Designing a nanobody against human SPTBN5

The target is human spectrin beta chain, non-erythrocytic 5 (SPTBN5): TPTMEGSLEFKQHLLPGGRQPSSSSWDSCRGNLQGSSLSLFLDERMAAEKVASIALLDLTGARCERLRGRHGRKHTFSLRLTSGAEILFAAPSEEQAESWWRALGSTAA

The starting nanobody, numbered sequentially along its chain, is: DVQLVESGGGLVQPGGSLRLSCAASGRTFSSYAVGWFRQAPGKEREFIGAISWSGGSTYYAVSEKGRFTISRDNSKNTLYLQMNSLRPEDTAVYYCAAKSGYTFELPTEYDYWGQGTLVTVSS

This is the structural model for those sequences.
């Protein structure tokens, strides 16, 4: 059973090593947090079948921060991986952003 | 697994343009980030750029700014590389590669590779 799952939007803010991407935009996904891993899936069906995740993020040593609305979204938080990569997430509501932040913070700590 | 096949390589004169295609088969192409690499004789494989699975985000090597454009058509399971203003230094075998995850620039992060297509730029 996953620790948490739900709909998210995400955006690559920094590449590994802290480098900026050439361009980046928000994409929709379904997130699934289990243990120290966050899997992103194209949609709910793919997530339920656990097939062909579009990203698998190792949260060991990661930092998760709540953000005030930035980058064109309101309910945002960031995830900084040990590689230097930084991904921004937006949840559908502030309540869900808070829930994700708490779950990710306890995993990353 | 996904299988990748590049096509569109060939001989082209300096200043010319060429469009490479990368056809995918196997499981859903739209679940992968896909990138283009090239390797000239005697050199290490070099990152050109990558595109997210939705096509909403692109990432190019700093050195390739402005001449090359990556695109994808998920309805045809195909990735494209448009190369303009070609120079003899662009002569190389060009590879497409696919992975899940966010790390785009390192060849060791890609799980699936095509066989390559040769591009020769010579007068």
């Amino acid at each position: 059973t996953p620790t948490m799952e739900g709909s998210l939007e995400f955006k690559q803010h920094l590449l590994p090593g802290g480098r900026q991407p050439s361009s980046s935009s928000w994409d929709s996904c379904r997130g699934n947090l289990q243990g120290s891993s966050l899997s992103l899936f194209l949609d709910e069906r793919m997530a339920a079948e656990k097939v062909a995740s579009i990203a698998l993020l190792d949260l060991t040593g990661a930092r998760c921060e709540r953000l005030r609305g930035r980058h064109g979204r309101k309910h945002t938080f960031s995830l900084r991986l040990t590689s230097g990569a930084e991904i921004l997430f937006a949840a559908p509501s502030e309540e869900q952003a808070e829930s994700w932040w708490r779950a990710l913070g306890s995993t990353a700590a | 697994d996904v299988q990748l096949v590049e096509s569109g390589g060939g001989l082209v004169q300096p200043g010319g343009s060429l469009r490479l295609s990368c056809a995918a088969s196997g499981r859903t192409f739209s679940s992968y980030a896909v990138g283009w690499f090239r390797q000239a004789p005697g050199k290490e494989r070099e990152f050109i750029g990558a595109i997210s699975w939705s096509g909403g985000s692109t990432y190019y090597a700093v050195s390739e700014k402005g001449r090359f454009t990556i695109s994808r058509d998920n309805s045809k399971n195909t990735l494209y590389l448009q190369m303009n203003s070609l120079r003899p230094e662009d002569t190389a075998v060009y590879y497409c590669a696919a992975k899940s995850g966010y790390t785009f620039e390192l060849p060791t992060e890609y799980d699936y590779w095509g066989q390559g297509t040769l591009v020769t730029v010579s007068s």

All structures and binding effects here are predicted rather than measured, and may be mistaken.

The first trial puts Ser52Ala + Tyr102Phe on the binder, which is predicted to bind just as poorly as before. Each mutation removes a hydroxyl, one in the CDR2 loop and one in CDR3. Neither design settles convincingly on the target, so the start remains the running best.

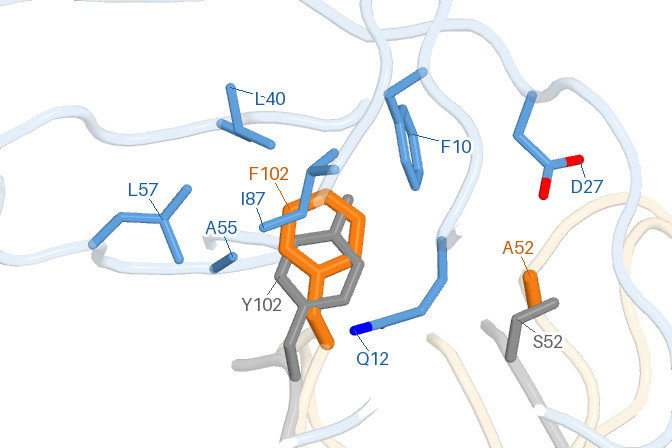
Ser52Ala + Tyr102Phe near target Phe10, Gln12 and Asp27, with old side chains gray, new ones orange and target residues blue. These views use one predicted model apiece and draw its polar contacts as dashes; some don't hold up in repeat predictions, and the text doesn't count them.

Following Ser52Thr, the modelled complex is no more or less stable. Threonine keeps the hydroxyl and adds a methyl group, but there is still no reliable placement to interpret.

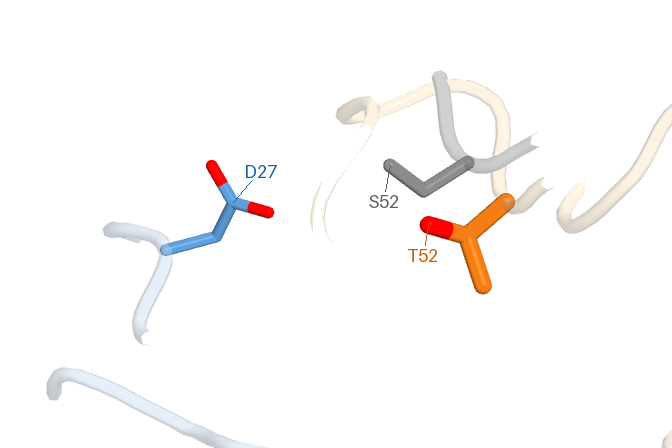
Ser52Thr with target Asp27.

Carrying Thr28Phe + Tyr59Asn + Glu105Gln, the computed complex appears as weak as the running best. Adding a ring to CDR1, removing one from CDR2 and neutralizing a CDR3 charge yields no defined interface, and none is kept.

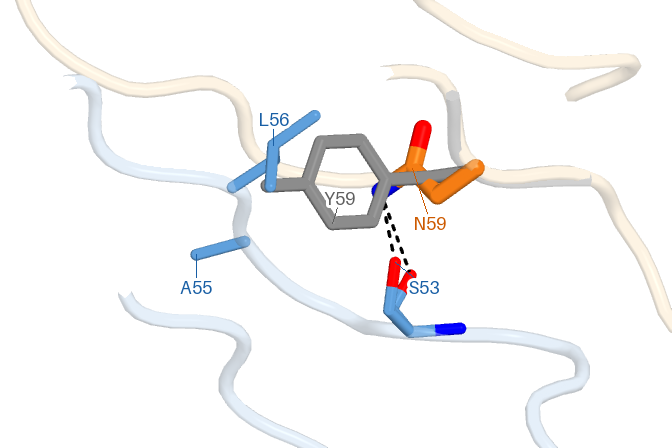
Tyr59Asn near target Ser53, Ala55 and Leu56, with the old binder laid onto the new pose.

Under Ser54Arg + Tyr102Phe + Thr103Val, the interface is predicted to become far stronger. A definite pose emerges, in which Arg54 of CDR2 forms a salt bridge with target Asp27, rests against target Leu42 and hydrogen-bonds to the backbone of target Ser28. In CDR3, Phe102 nestles among target Phe10, Gln12, Ala55, Leu57 and Ile87, while Val103 meets target Leu15. That largely nonpolar patch plausibly suits a ring without a hydroxyl, though Phe102 was not enough in the first trial. All three mutations are carried forward and share the credit.

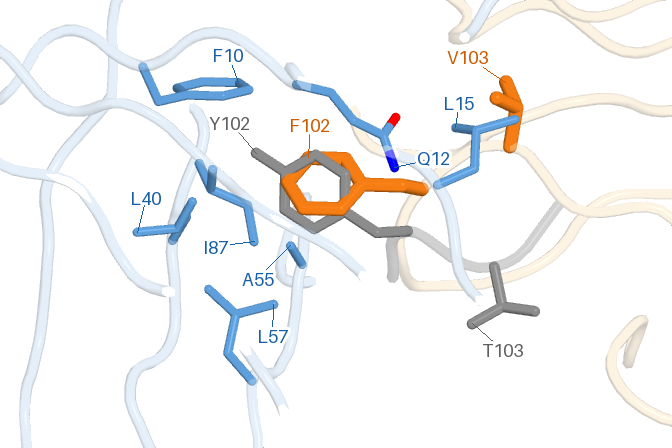
Tyr102Phe + Thr103Val among target Phe10, Gln12, Leu15, Leu57 and Ile87.

The Ser52Gln + Val103Thr variant is a far weaker predicted binder than the running best. Ser52 had no steady target contact and Val103 lay against target Leu15; now the whole placement is uncertain. Either a bulkier residue 52 or a more polar residue 103 could be responsible.

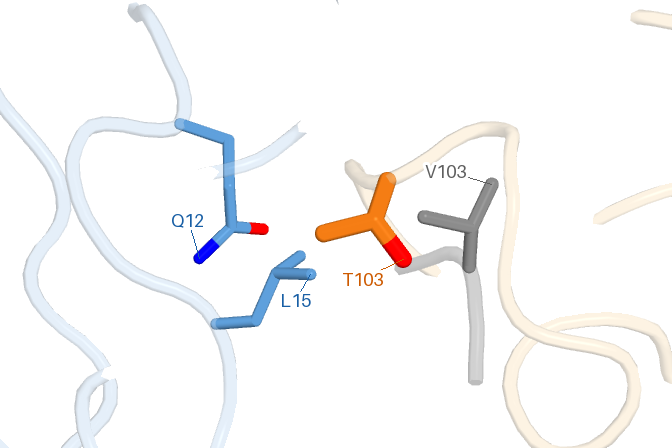
Val103Thr with target Gln12 and Leu15.

The computed affinity of Ser52Met + Arg54Ser + Val103Tyr seems lower than that of the running best. The binder sits differently, with Tyr103 against target Leu15, Pro16 and Ala85, and Met52 grazing target Asp27 and Leu42. Short, neutral Ser54 cannot make the salt bridge, a likely cost that the new contacts may not repay.

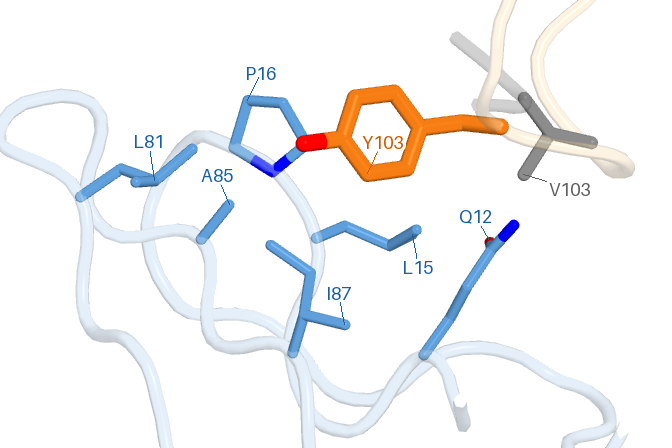
Val103Tyr near target Leu15, Pro16 and Ala85.

With Ser30Arg, the binder is predicted to hold the target more tightly, and becomes the running best. This CDR1 position only brushes target Leu42 with either side chain, so the contacts do not explain the gain.

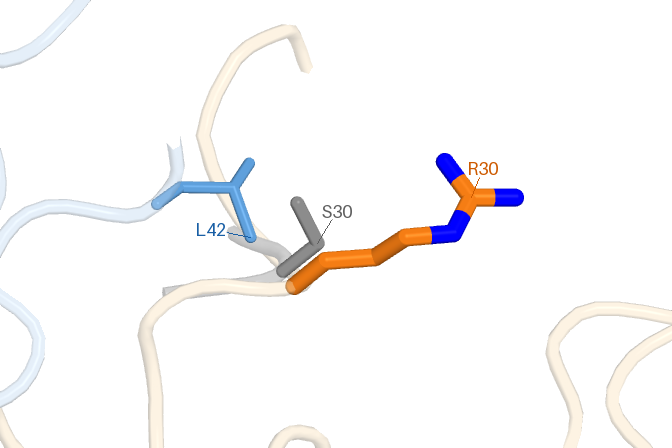
Ser30Arg with target Leu42.

Following Ser31Ile + Tyr32Leu + Arg54His + Tyr59Met + Phe102Met, the modelled complex is much less stable, and no dependable pose remains. Previously, Ser31 and Tyr32 met target Ala52, Arg54 paired with target Asp27, Tyr59 hydrogen-bonded to target Arg19, and Phe102 occupied the nonpolar patch. With so many interactions disturbed together, no single mutation can be blamed.

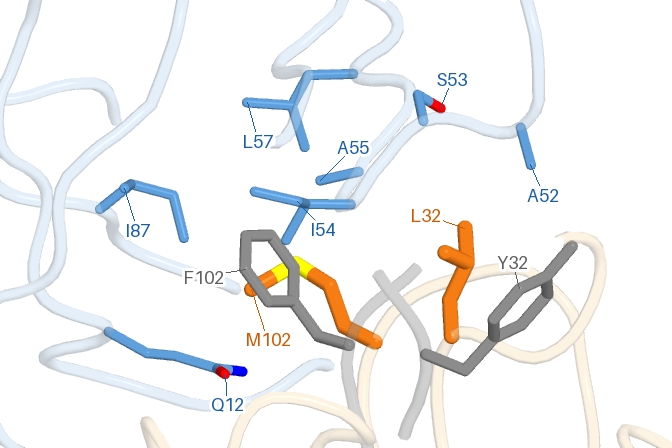
Phe102Met + Tyr32Leu near target Gln12, Ala52, Ile54 and Ile87.

Carrying Ser31Ile + Phe102Thr + Val103Glu, the predicted complex appears far less stable than the running best, again without a clear placement. Isoleucine lacks the hydroxyl of Ser31, which hydrogen-bonded to the backbone of target Ala52. Threonine offers much less nonpolar surface than Phe102, and glutamate puts a charge where Val103 skimmed target Gln12 and Leu15. Each could contribute.

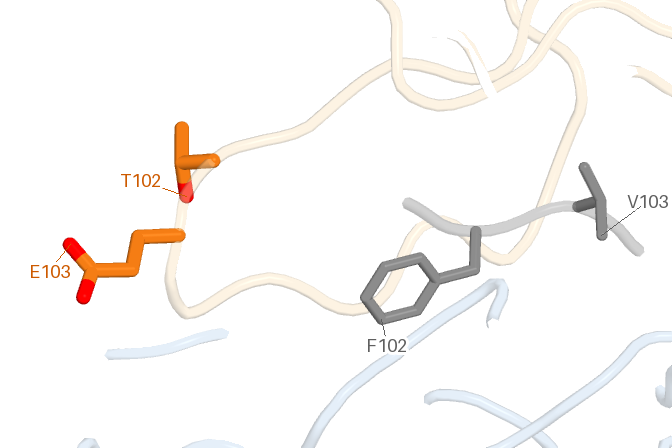
Phe102Thr + Val103Glu, with the old binder laid onto the new pose.

Under Arg30Ser + Ser57Met + Val103Thr, the interface is expected to weaken. In CDR2, Met57 trades serine's hydrogen bond to target Ser24 for packing against target Gln12, Leu15 and Pro21. Thr103 has no lasting contact, and Ser31 loses its bond to target Ala52, although binder Trp53 gains packing. Undoing the favorable Arg30 may also matter. A pose survives with Thr103, which casts suspicion on Gln52 in the fifth trial.

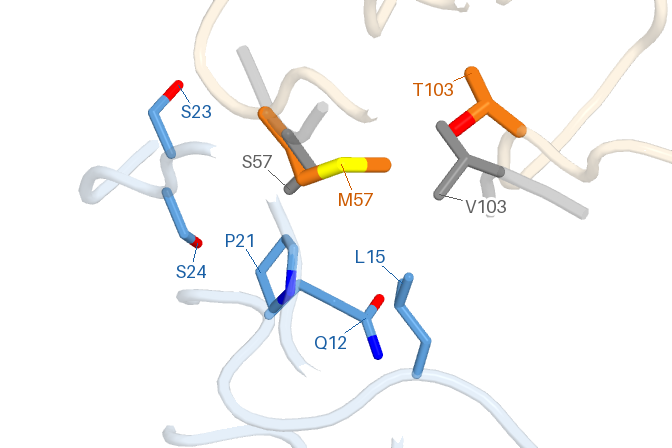
Ser57Met + Val103Thr near target Gln12, Leu15, Pro21 and Ser24.

The Arg30Ser + Val103Ala + Phe104Trp variant is modelled as a much weaker binder than the running best. It shrinks residue 103 and enlarges the neighboring ring, which lay against target Pro16. That may disturb how CDR3 fits, but the resulting structure is too uncertain to tell.

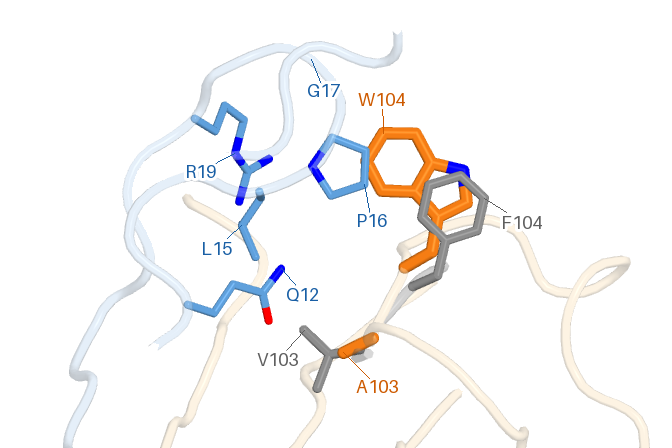
Phe104Trp + Val103Ala near target Gln12, Leu15, Pro16 and Arg19.

For Arg30Ser + Val34Met + Ala50Gly + Val103Thr + Phe104Trp, predicted affinity seems higher than that of the running best. Thr103 takes over the contact with target Pro16, while Trp104, whose ring has an NH that phenylalanine lacks, hydrogen-bonds to target Gln12. Trp53 gains packing against target Phe10 and Ile54, though some CDR1 contacts go. Residues 34 and 50 make no steady target contact and may shape the loops indirectly. Ser30, Thr103 and Trp104 all occurred in losing variants, so context seems to matter. All five mutations are kept.

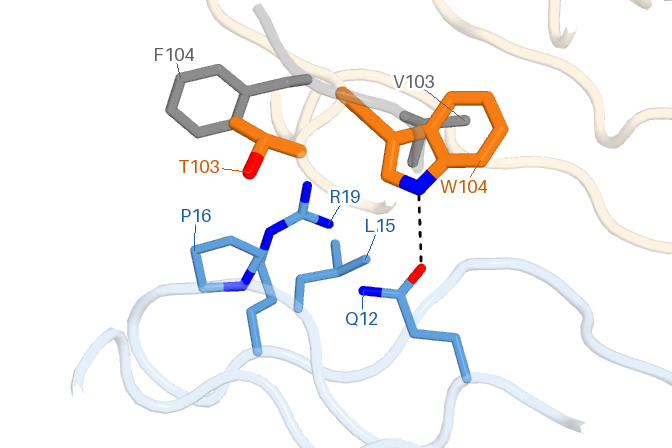
Phe104Trp + Val103Thr near target Gln12, Leu15 and Pro16.

With Gly50Ala + Gly55Ser, the binder is predicted to bind far more loosely. Residue 50 still has no steady contact, and Ser55 only grazes target Ser25. However, the backbone of Gly56 loses its hydrogen bond to that serine, and packing by binder Val62 and Ser100 disappears. Glycine permits tight turns and close packing, so replacing these two may distort CDR2.

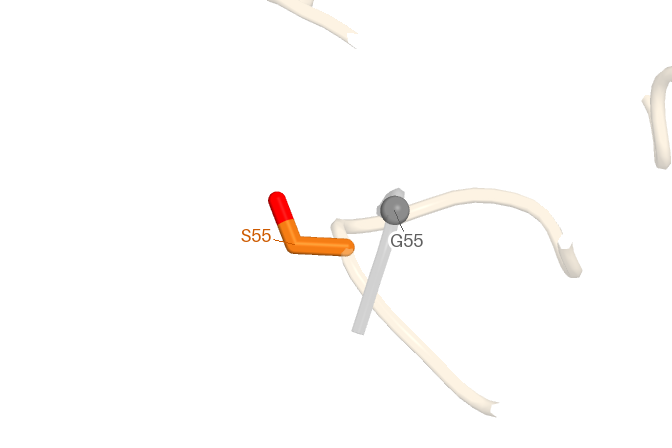
Gly55Ser in the binder, shown without target residues.

Following Ser100Val, the computed complex is far less stable. Both side chains lie against target Ile54, but further along CDR3, Phe102 loses its backbone hydrogen bond to target Gln12 and Thr103 leaves target Pro16. Losing the hydroxyl or adding a branch may shift the loop, and new CDR2 hydrogen bonds do not compensate.

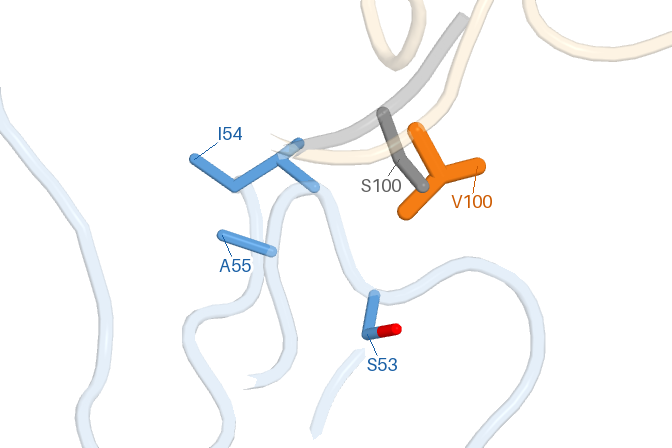
Ser100Val with target Ser53, Ile54 and Ala55.

Carrying Met34Val + Ser100Thr + Thr108Ser, the modelled complex appears slightly more stable, and becomes the running best. Thr100 stays against target Ile54, residues 34 and 108 have no steady target contact, and binder Thr28 and Ser31 regain target Ala52. The small gain cannot be assigned to one mutation. Still, threonine is branched like valine, which suggests that the missing hydroxyl was Val100's problem.

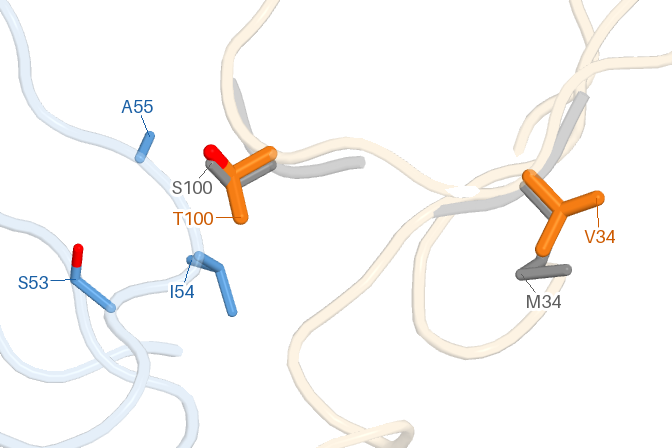
Ser100Thr + Met34Val with target Ser53, Ile54 and Ala55.

Under Val34Met + Ser52Thr + Ser108Thr, the interface is predicted to become weaker. None of these positions consistently touches the target before or after, yet Thr28 and Ser31 lose their hold on target Ala52. An indirect effect on CDR1 is plausible, and the mutations are dropped.

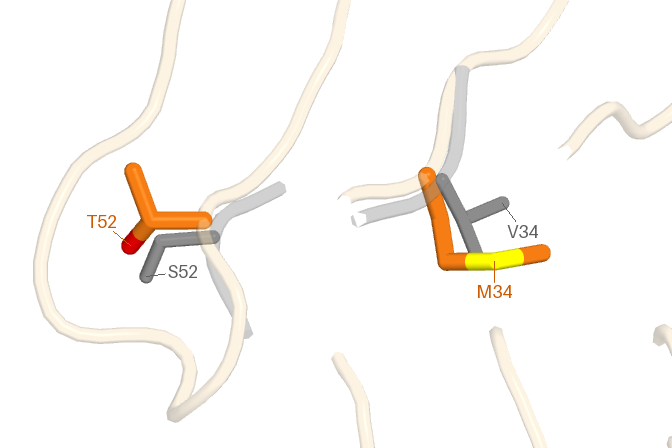
Val34Met + Ser52Thr in the binder, shown without target residues.

The overall best design comes from the fifteenth trial and is predicted to bind far better than the start. It carries Ala50Gly + Ser54Arg + Ser100Thr + Tyr102Phe + Phe104Trp + Thr108Ser: DVQLVESGGGLVQPGGSLRLSCAASGRTFSSYAVGWFRQAPGKEREFIGGISWRGGSTYYAVSEKGRFTISRDNSKNTLYLQMNSLRPEDTAVYYCAAKTGFTWELPSEYDYWGQGTLVTVSS

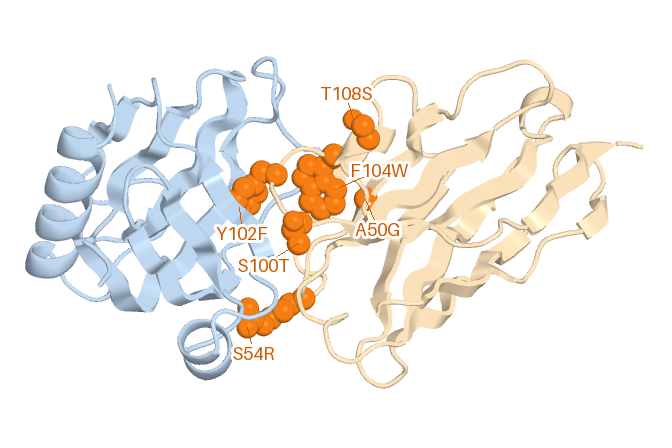
The final complex, with the target pale blue, the binder pale orange and side chains that differ from the start as orange spheres.

The predictions favor two main anchors on the binder: a nonpolar ring at 102 for the patch around target Phe10, Leu40, Ala55, Leu57 and Ile87, and arginine at 54 for target Asp27. In CDR3 they favor a small hydroxyl-bearing residue at 100 beside target Ile54 and, in this background, Thr103 against target Pro16 with Trp104 bonding to target Gln12. Unchanged binder residues complete the modelled interface: Ser31 bonds to target Ala52, Trp53 and Tyr59 supply aromatic packing, Glu105 pairs with target Arg19, and residues 56 to 60 hydrogen-bond along the target's serine-rich loop.

The predictions most directly disfavor valine at binder position 100. From combined mutations, and so less certainly, they also argue against removing the ring at 102 or the charge at 54, placing glutamate at 103, enlarging Ser52, or replacing the glycines at 50 and 55.